The binder covers a surface of Gar1 made mostly of beta strands, where aromatic, aliphatic and polar side chains lie together, bordered by a loop and a stretch of helix. This Gar1, a protein of the H/ACA RNA-protein complex, comes from Methanosarcinaceae.

Target sequence: MKRLGTVTHLHGQSCFVVKYDVIDSNASLYGMLNSQVIDKSVRPIGKVVTVFGSEKQPYFLVRIYRELKTAQIKNLVKEKVYIK

Starting minibinder, 73 residues: MKKIKEVLPVYSKDPEYPSISFIDQDGIEQAAISDGEAEWYTVLPSNSDEAYRARIWYDPEEKAWWIEDEDEQ

Computed backbone of the complex, before any changes:
């Protein structure tokens, strides 16, 4: 279970923005595209659909699965999220 | 309306999710991701966790990029 970053906010109706905050940045960020995103309880929340930002501060856009309830979505803001 | 000081290289040029990274006139790095409307972006300042919405466009006569916060209309 790898840390993807911290959810900053909802983007549009169906996405999270995730701020990449992993200190050891040897991982390829392109390799995280299409990876399933999970919360700390290993519950699936969505999929990485793009990477944006600069080399100094990357971000991910995550499309949220339609099965998530509104309360689950709001509870994830400012929370850490991961990939397998 | 403000002029963008410098546009930075981005990780990807994904046509489905256009993005712009730039330095504003205060020297603060900004990351912008399209919200689905032409020229409109959600912008994340590197020194803040608070995003804002802005219009970003290129002016070919000035050869410069411009930004205007949604609240400045």

All structures and changes in binding described here come from computation, and none has been measured. Each variant is built on and compared with the parent sequence, the best design up to that point. Substitutions are always in the binder.

What happens when P changes to V at position 9, in a loop?

Prediction: The substitution is predicted to be neutral, and the parent sequence stays. Proline only grazes target G53, and valine makes no lasting contact. Nearby, binder Y11 loses target L29 and Y30 but gains T50, while binder Y17 and I33 pick up target H11. These shifts may offset one another.

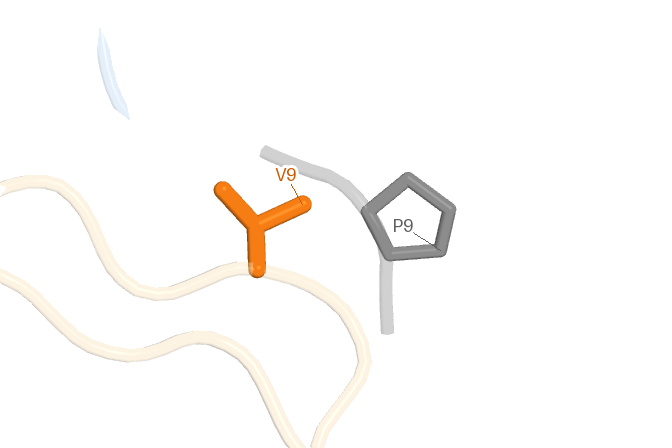
P to V at position 9, with the old side chain gray and the new one orange; target residues, blue in close-ups, are too distant to appear here. These views use one predicted model apiece and draw its polar contacts as dashes; the text counts only contacts that most of the models share.

How does the design respond to A to M at position 32, in strand 3, together with A to Y at position 51, in strand 5?

Prediction: Computed binding goes down, so neither is kept. Methionine loses alanine's faint contact with target F52, while tyrosine rests against target H9, which alanine hardly reaches. Despite some gains elsewhere, binder Y17 leaves target V49 and T50, and binder Y11 leaves target L29. Those losses may explain the decline, but neither substitution can be singled out.

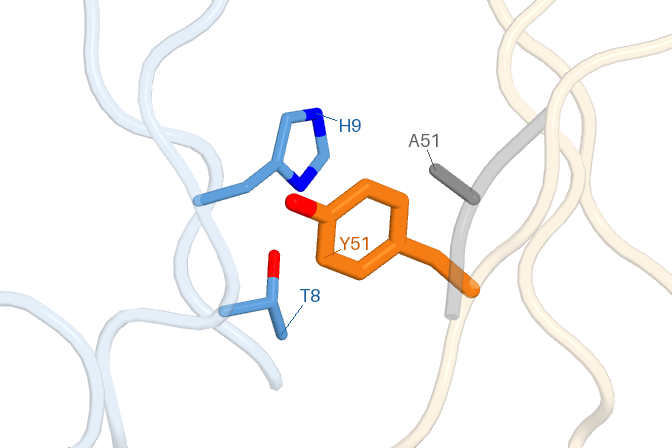
A to Y at position 51, with target T8 and H9.

What is the effect of I to L at position 33, in strand 3?

Prediction: The modelled interface improves, and this variant becomes the parent sequence. Isoleucine contacts only target F52, whereas leucine lies against H11, F52 and L61. The two are the same size, so moving the branch farther from the backbone probably gives a better fit to this largely nonpolar patch. Binder Y11 and S21 also gain hydrogen bonds to the target backbone, and binder S12 meets target Y30.

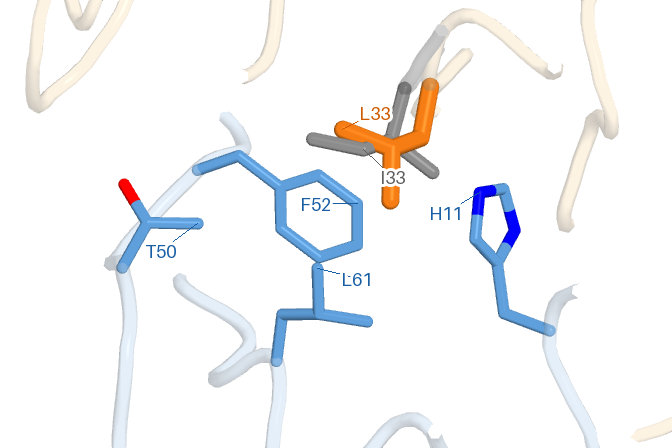
I to L at position 33, with target H11, T50, F52 and L61.

What follows from S to T at position 34, the next residue in strand 3?

Prediction: The variant ranks about the same, and serine stays. Both residues hydrogen-bond to target H11 through their backbone, an interaction that should depend little on an added methyl group.

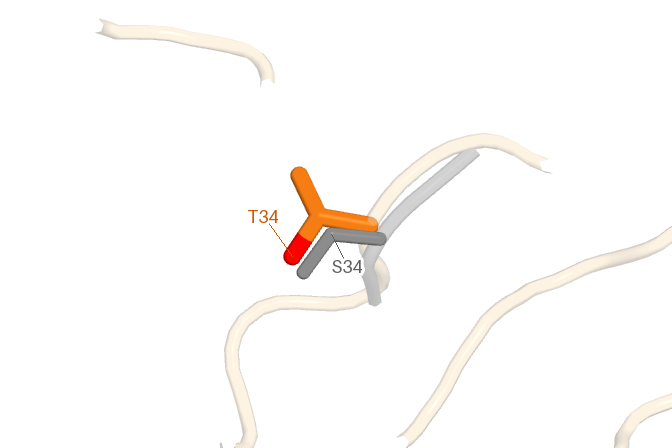
S to T at position 34, with no target residue near enough to draw.

How does a variant fare with L to S at position 44, in strand 4, and D to N at position 49, in the following loop?

Prediction: The pair is predicted to be beneficial, and both enter the parent sequence. Leucine touches target T8, H9 and Y59; serine keeps the Y59 contact and adds a backbone hydrogen bond to it. Asparagine trades aspartate's salt bridge with target K78 for contact with target T8. Binder S48 also gains a backbone hydrogen bond to target K19. A smaller residue at 44 may let this stretch of backbone settle against the target, though the two contributions cannot be separated.

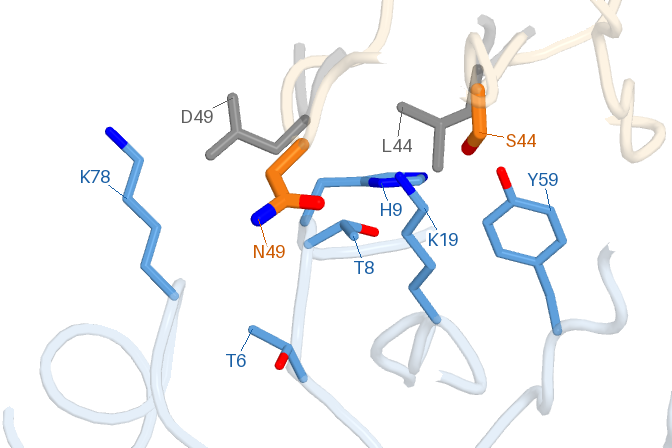
L to S at position 44 and D to N at position 49, with target T8, H9, K19, Y59 and K78.

What does D to N at loop position 14 do?

Prediction: Computed binding holds steady, leaving the parent sequence as it is. Asparagine preserves aspartate's hydrogen bond to target T50, with less packing, which suggests that the negative charge is dispensable.

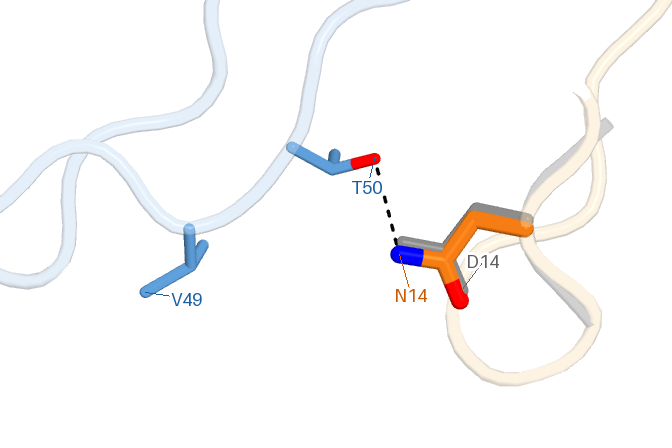
D to N at position 14, with target V49 and T50.

What comes of pairing L to V at position 33 with D to P at loop position 35?

Prediction: The modelled interaction gets much weaker, and the pair is dropped. The shorter valine retains target F52 but no longer reaches H11 or L61. Proline lies against target H11, which aspartate only brushes. Lost packing at 33 is a plausible cause, although proline's restricted backbone could also contribute.

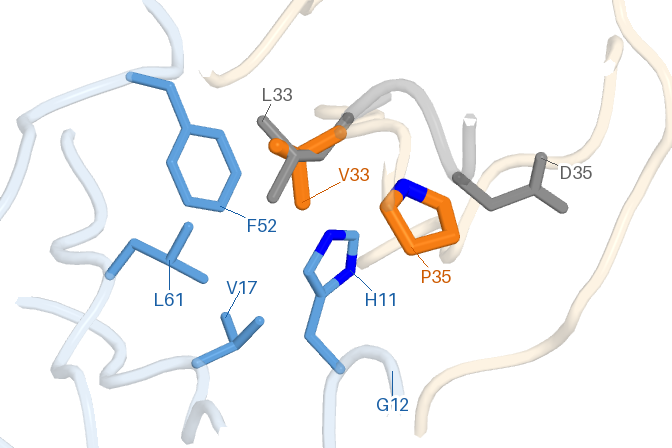
L to V at position 33 and D to P at position 35, with target H11, F52 and L61.

How does Y to W at loop position 11 combine with S to T at position 34?

Prediction: The combination is predicted to be neutral and is not carried forward. Tryptophan keeps tyrosine's packing against target L29, Y30 and V51 and extends to S54, E55 and P58. Its side chain hydrogen-bonds to the target backbone at S54 in place of L29. Threonine retains the backbone bond to target H11. The larger ring seems to be accommodated without a net advantage.

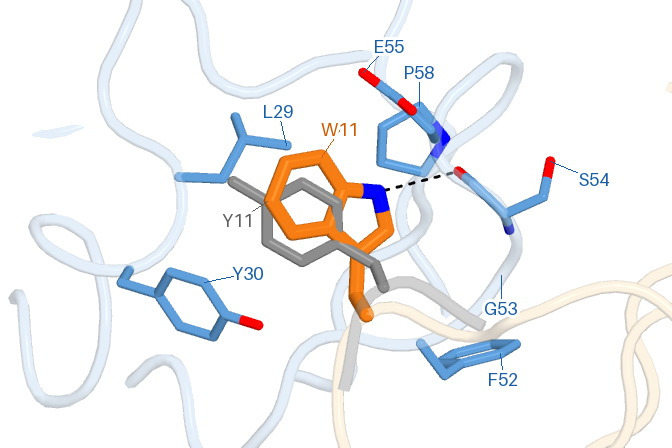
Y to W at position 11, with target L29, Y30, S54, E55 and P58.

What results from A to G at position 32, plus T to S at position 42 and P to D at position 45, both in strand 4?

Prediction: Computed binding goes up, and all three join the parent sequence. Where threonine leans on target H9, serine hydrogen-bonds to both H9 and H11, whose imidazole rings are good partners for a hydroxyl. Glycine gains only a marginal contact with target F52, and position 45 remains at the fringe of target K19 and Y59. The hydrogen bonds are the most visible explanation, but greater backbone freedom from the other substitutions may matter too.

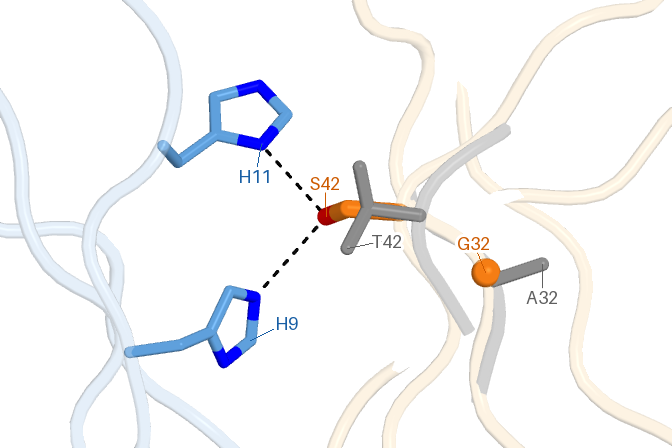
T to S at position 42 and A to G at position 32, with target H9 and H11.

What happens with Y to H at position 11, L to Q at position 33 and S to T at position 42?

Prediction: The modelled interface deteriorates sharply, so the parent sequence stands. The new histidine keeps backbone hydrogen bonds but loses tyrosine's packing against target L29 and Y30. Glutamine puts a polar amide beside target F52 and gives up target L61. Threonine forfeits the hydrogen bonds to target H9 and H11. Any of these could contribute.

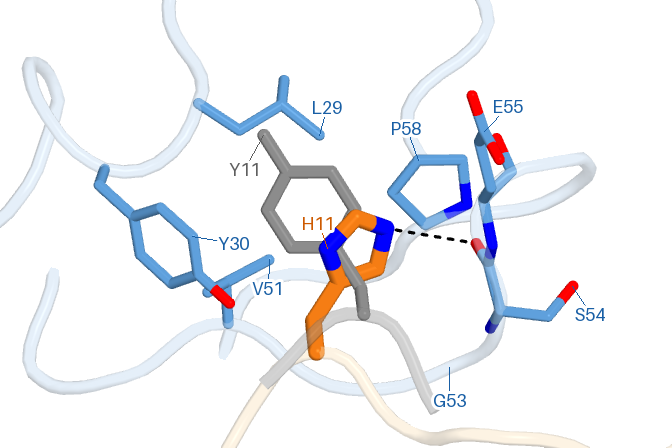
Y to H at position 11, with target L29, Y30, V51, G53, S54 and E55.

How does A to S at position 31, in strand 3, compare?

Prediction: The modelled interaction is about as strong as before, and alanine is retained. Both small side chains fit against target F52 and Y59, and the hydroxyl finds no hydrogen-bond partner on the target.

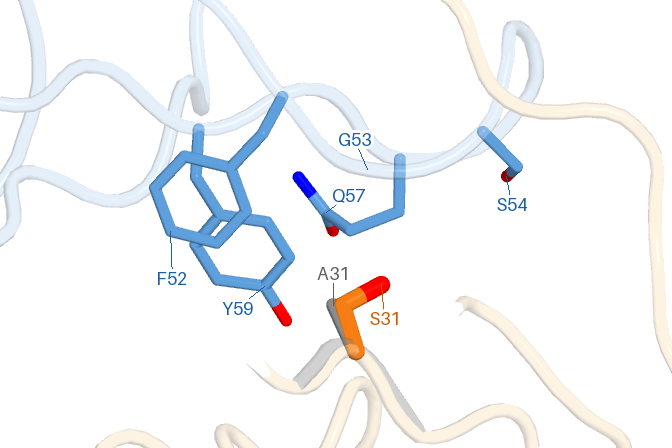
A to S at position 31, with target F52, G53, S54, Q57 and Y59.

What is the effect of L to F at position 33?

Prediction: This substitution is predicted to be strongly deleterious, and leucine stays. Phenylalanine still contacts target H11, F52 and L61 and adds T50. However, binder D14 loses its hydrogen bond to target T50, and binder S12 parts from target Y30. The rigid ring may be too bulky for this site, displacing the neighbouring binder loop.

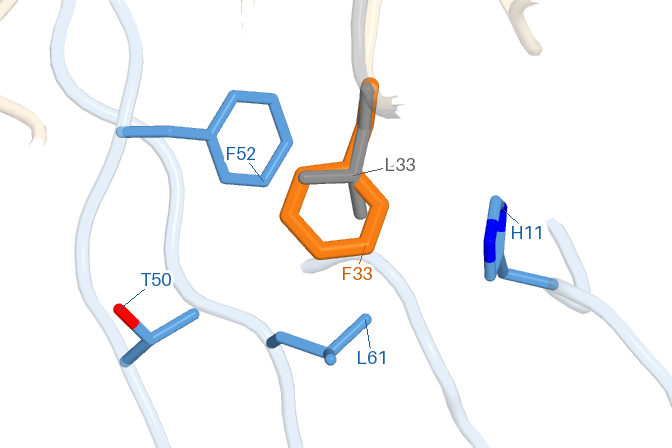
L to F at position 33, with target H11, T50, F52 and L61.

What does V to M at loop position 10 do?

Prediction: Computed binding is essentially unchanged, as is the choice of parent sequence. Either side chain merely skims target G53, so the extra length appears to have little to act on.

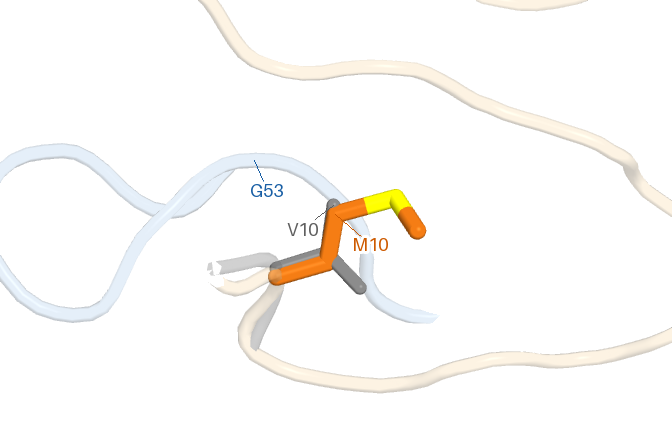
V to M at position 10, with target G53.

How does the design respond to D to G at position 14, S to N at position 44 and S to D at loop position 48?

Prediction: It ranks far worse, and none is kept. Glycine cannot make aspartate's side-chain hydrogen bond to target T50, and neighbouring binder residues lose contacts with target Y30 and V49. Asparagine keeps target Y59 and adds a hydrogen bond to target T8, while position 48 retains its backbone bond to target K19. The losses suggest a loosened loop around 14, without excluding a cost from the other substitutions.

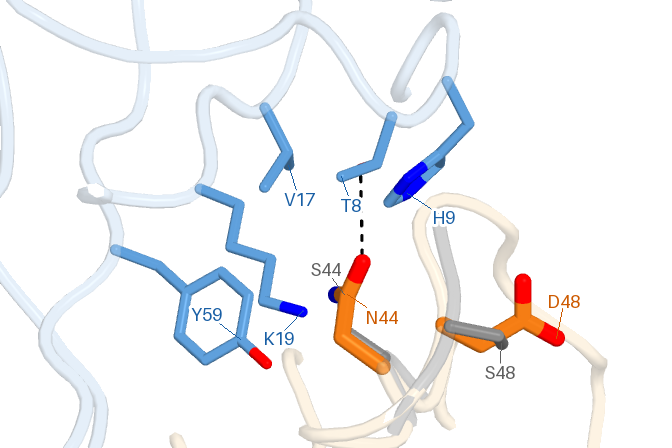
S to N at position 44 and S to D at position 48, with target T8, H9, K19 and Y59.

What follows from Y to N at position 11, D to A at position 14 and A to L at position 31?

Prediction: Computed binding falls steeply, and the parent sequence is retained. The variant cannot be placed reliably on the target, so its contacts offer no explanation. Judging from the parent, it removes a ring lying against target L29 and Y30, deletes a hydrogen bond to target T50, and may crowd target F52 and Y59.

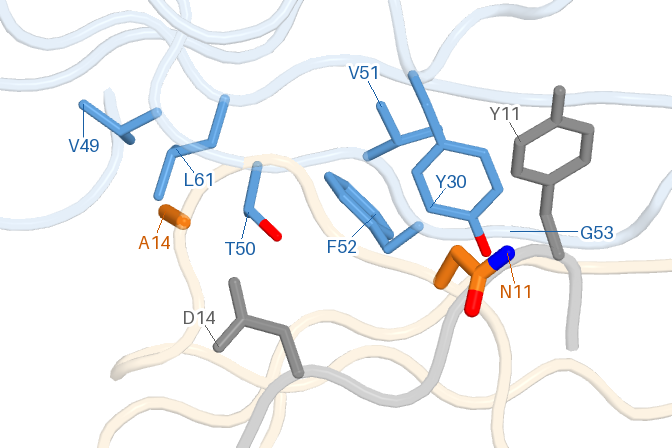
Y to N at position 11 and D to A at position 14, laid onto the parent's pose, with target Y30, V49, T50 and V51.

What comes of E to Q at position 29, in strand 3, with D to A at position 45 and N to Y at loop position 47?

Prediction: The modelled interaction becomes far weaker, and all three are set aside. Glutamine keeps the hydrogen bond to target S54, alanine gains a backbone bond to target Y59, and position 47 still scarcely reaches target K19. Binder S12 loses target Y30, but the contacts do not account for so large a decline.

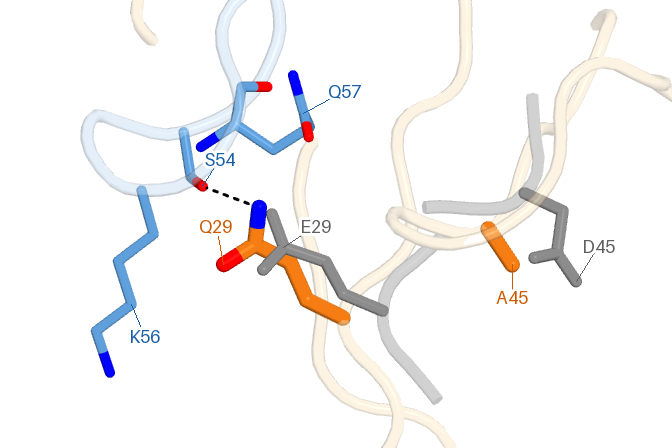
E to Q at position 29 and D to A at position 45, with target S54, K56 and Q57.

How does S to M at position 44 fare?

Prediction: The modelled interface deteriorates greatly, so serine remains. Serine touches only target Y59, whereas methionine spreads across H9, V17, F52 and Y59, and binder A31 loses its contact with target F52. The long side chain may prop the surfaces apart, consistent with the earlier gain when leucine is replaced here as part of a pair.

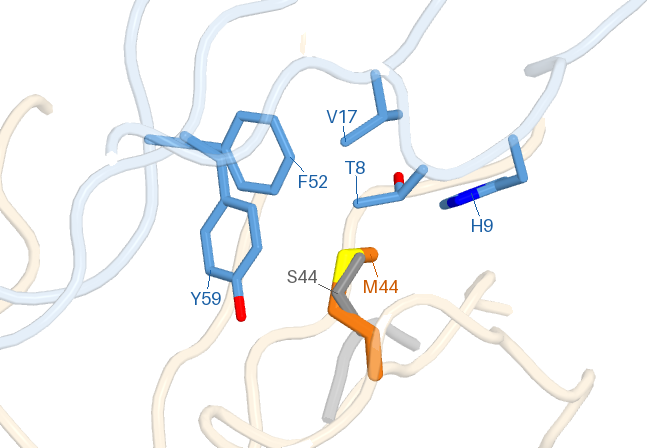
S to M at position 44, with target T8, H9, V17, F52 and Y59.

The best design overall carries A to G at position 32, I to L at 33, T to S at 42, L to S at 44, P to D at 45 and D to N at 49. It ranks far better than the start, and its interface is predicted with confidence.

Final sequence: MKKIKEVLPVYSKDPEYPSISFIDQDGIEQAGLSDGEAEWYSVSDSNSNEAYRARIWYDPEEKAWWIEDEDEQ

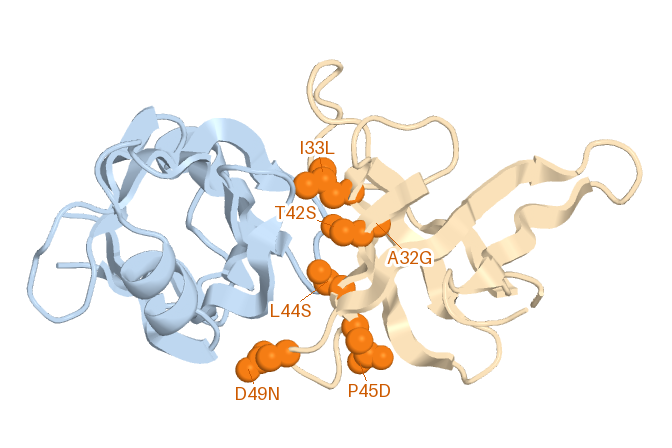
The whole final complex, with the target pale blue, the binder pale orange and side chains that differ from the start as orange spheres.

Against this face of Gar1, the predictions favor closely fitted side chains around target F52 and Y59. The clearest preferences are leucine at binder position 33, spanning target H11, F52 and L61, and a small residue such as serine at binder position 44, against target Y59. Alanine and serine serve about equally at binder position 31.

Around this centre, the favored designs have a large aromatic, tyrosine or tryptophan, at binder position 11 against target L29, Y30 and V51. They also have aspartate or asparagine at binder position 14 to hydrogen-bond with target T50, and serine at binder position 42 for target H9 and H11. The need for these is less certain, since it rests on variants with several substitutions.

The predictions argue against phenylalanine at binder position 33 and methionine at 44, even though each touches more of the target. More tentatively, they disfavor a shorter or polar residue at 33 and removal of the large ring at 11 or the hydrogen-bonding group at 14.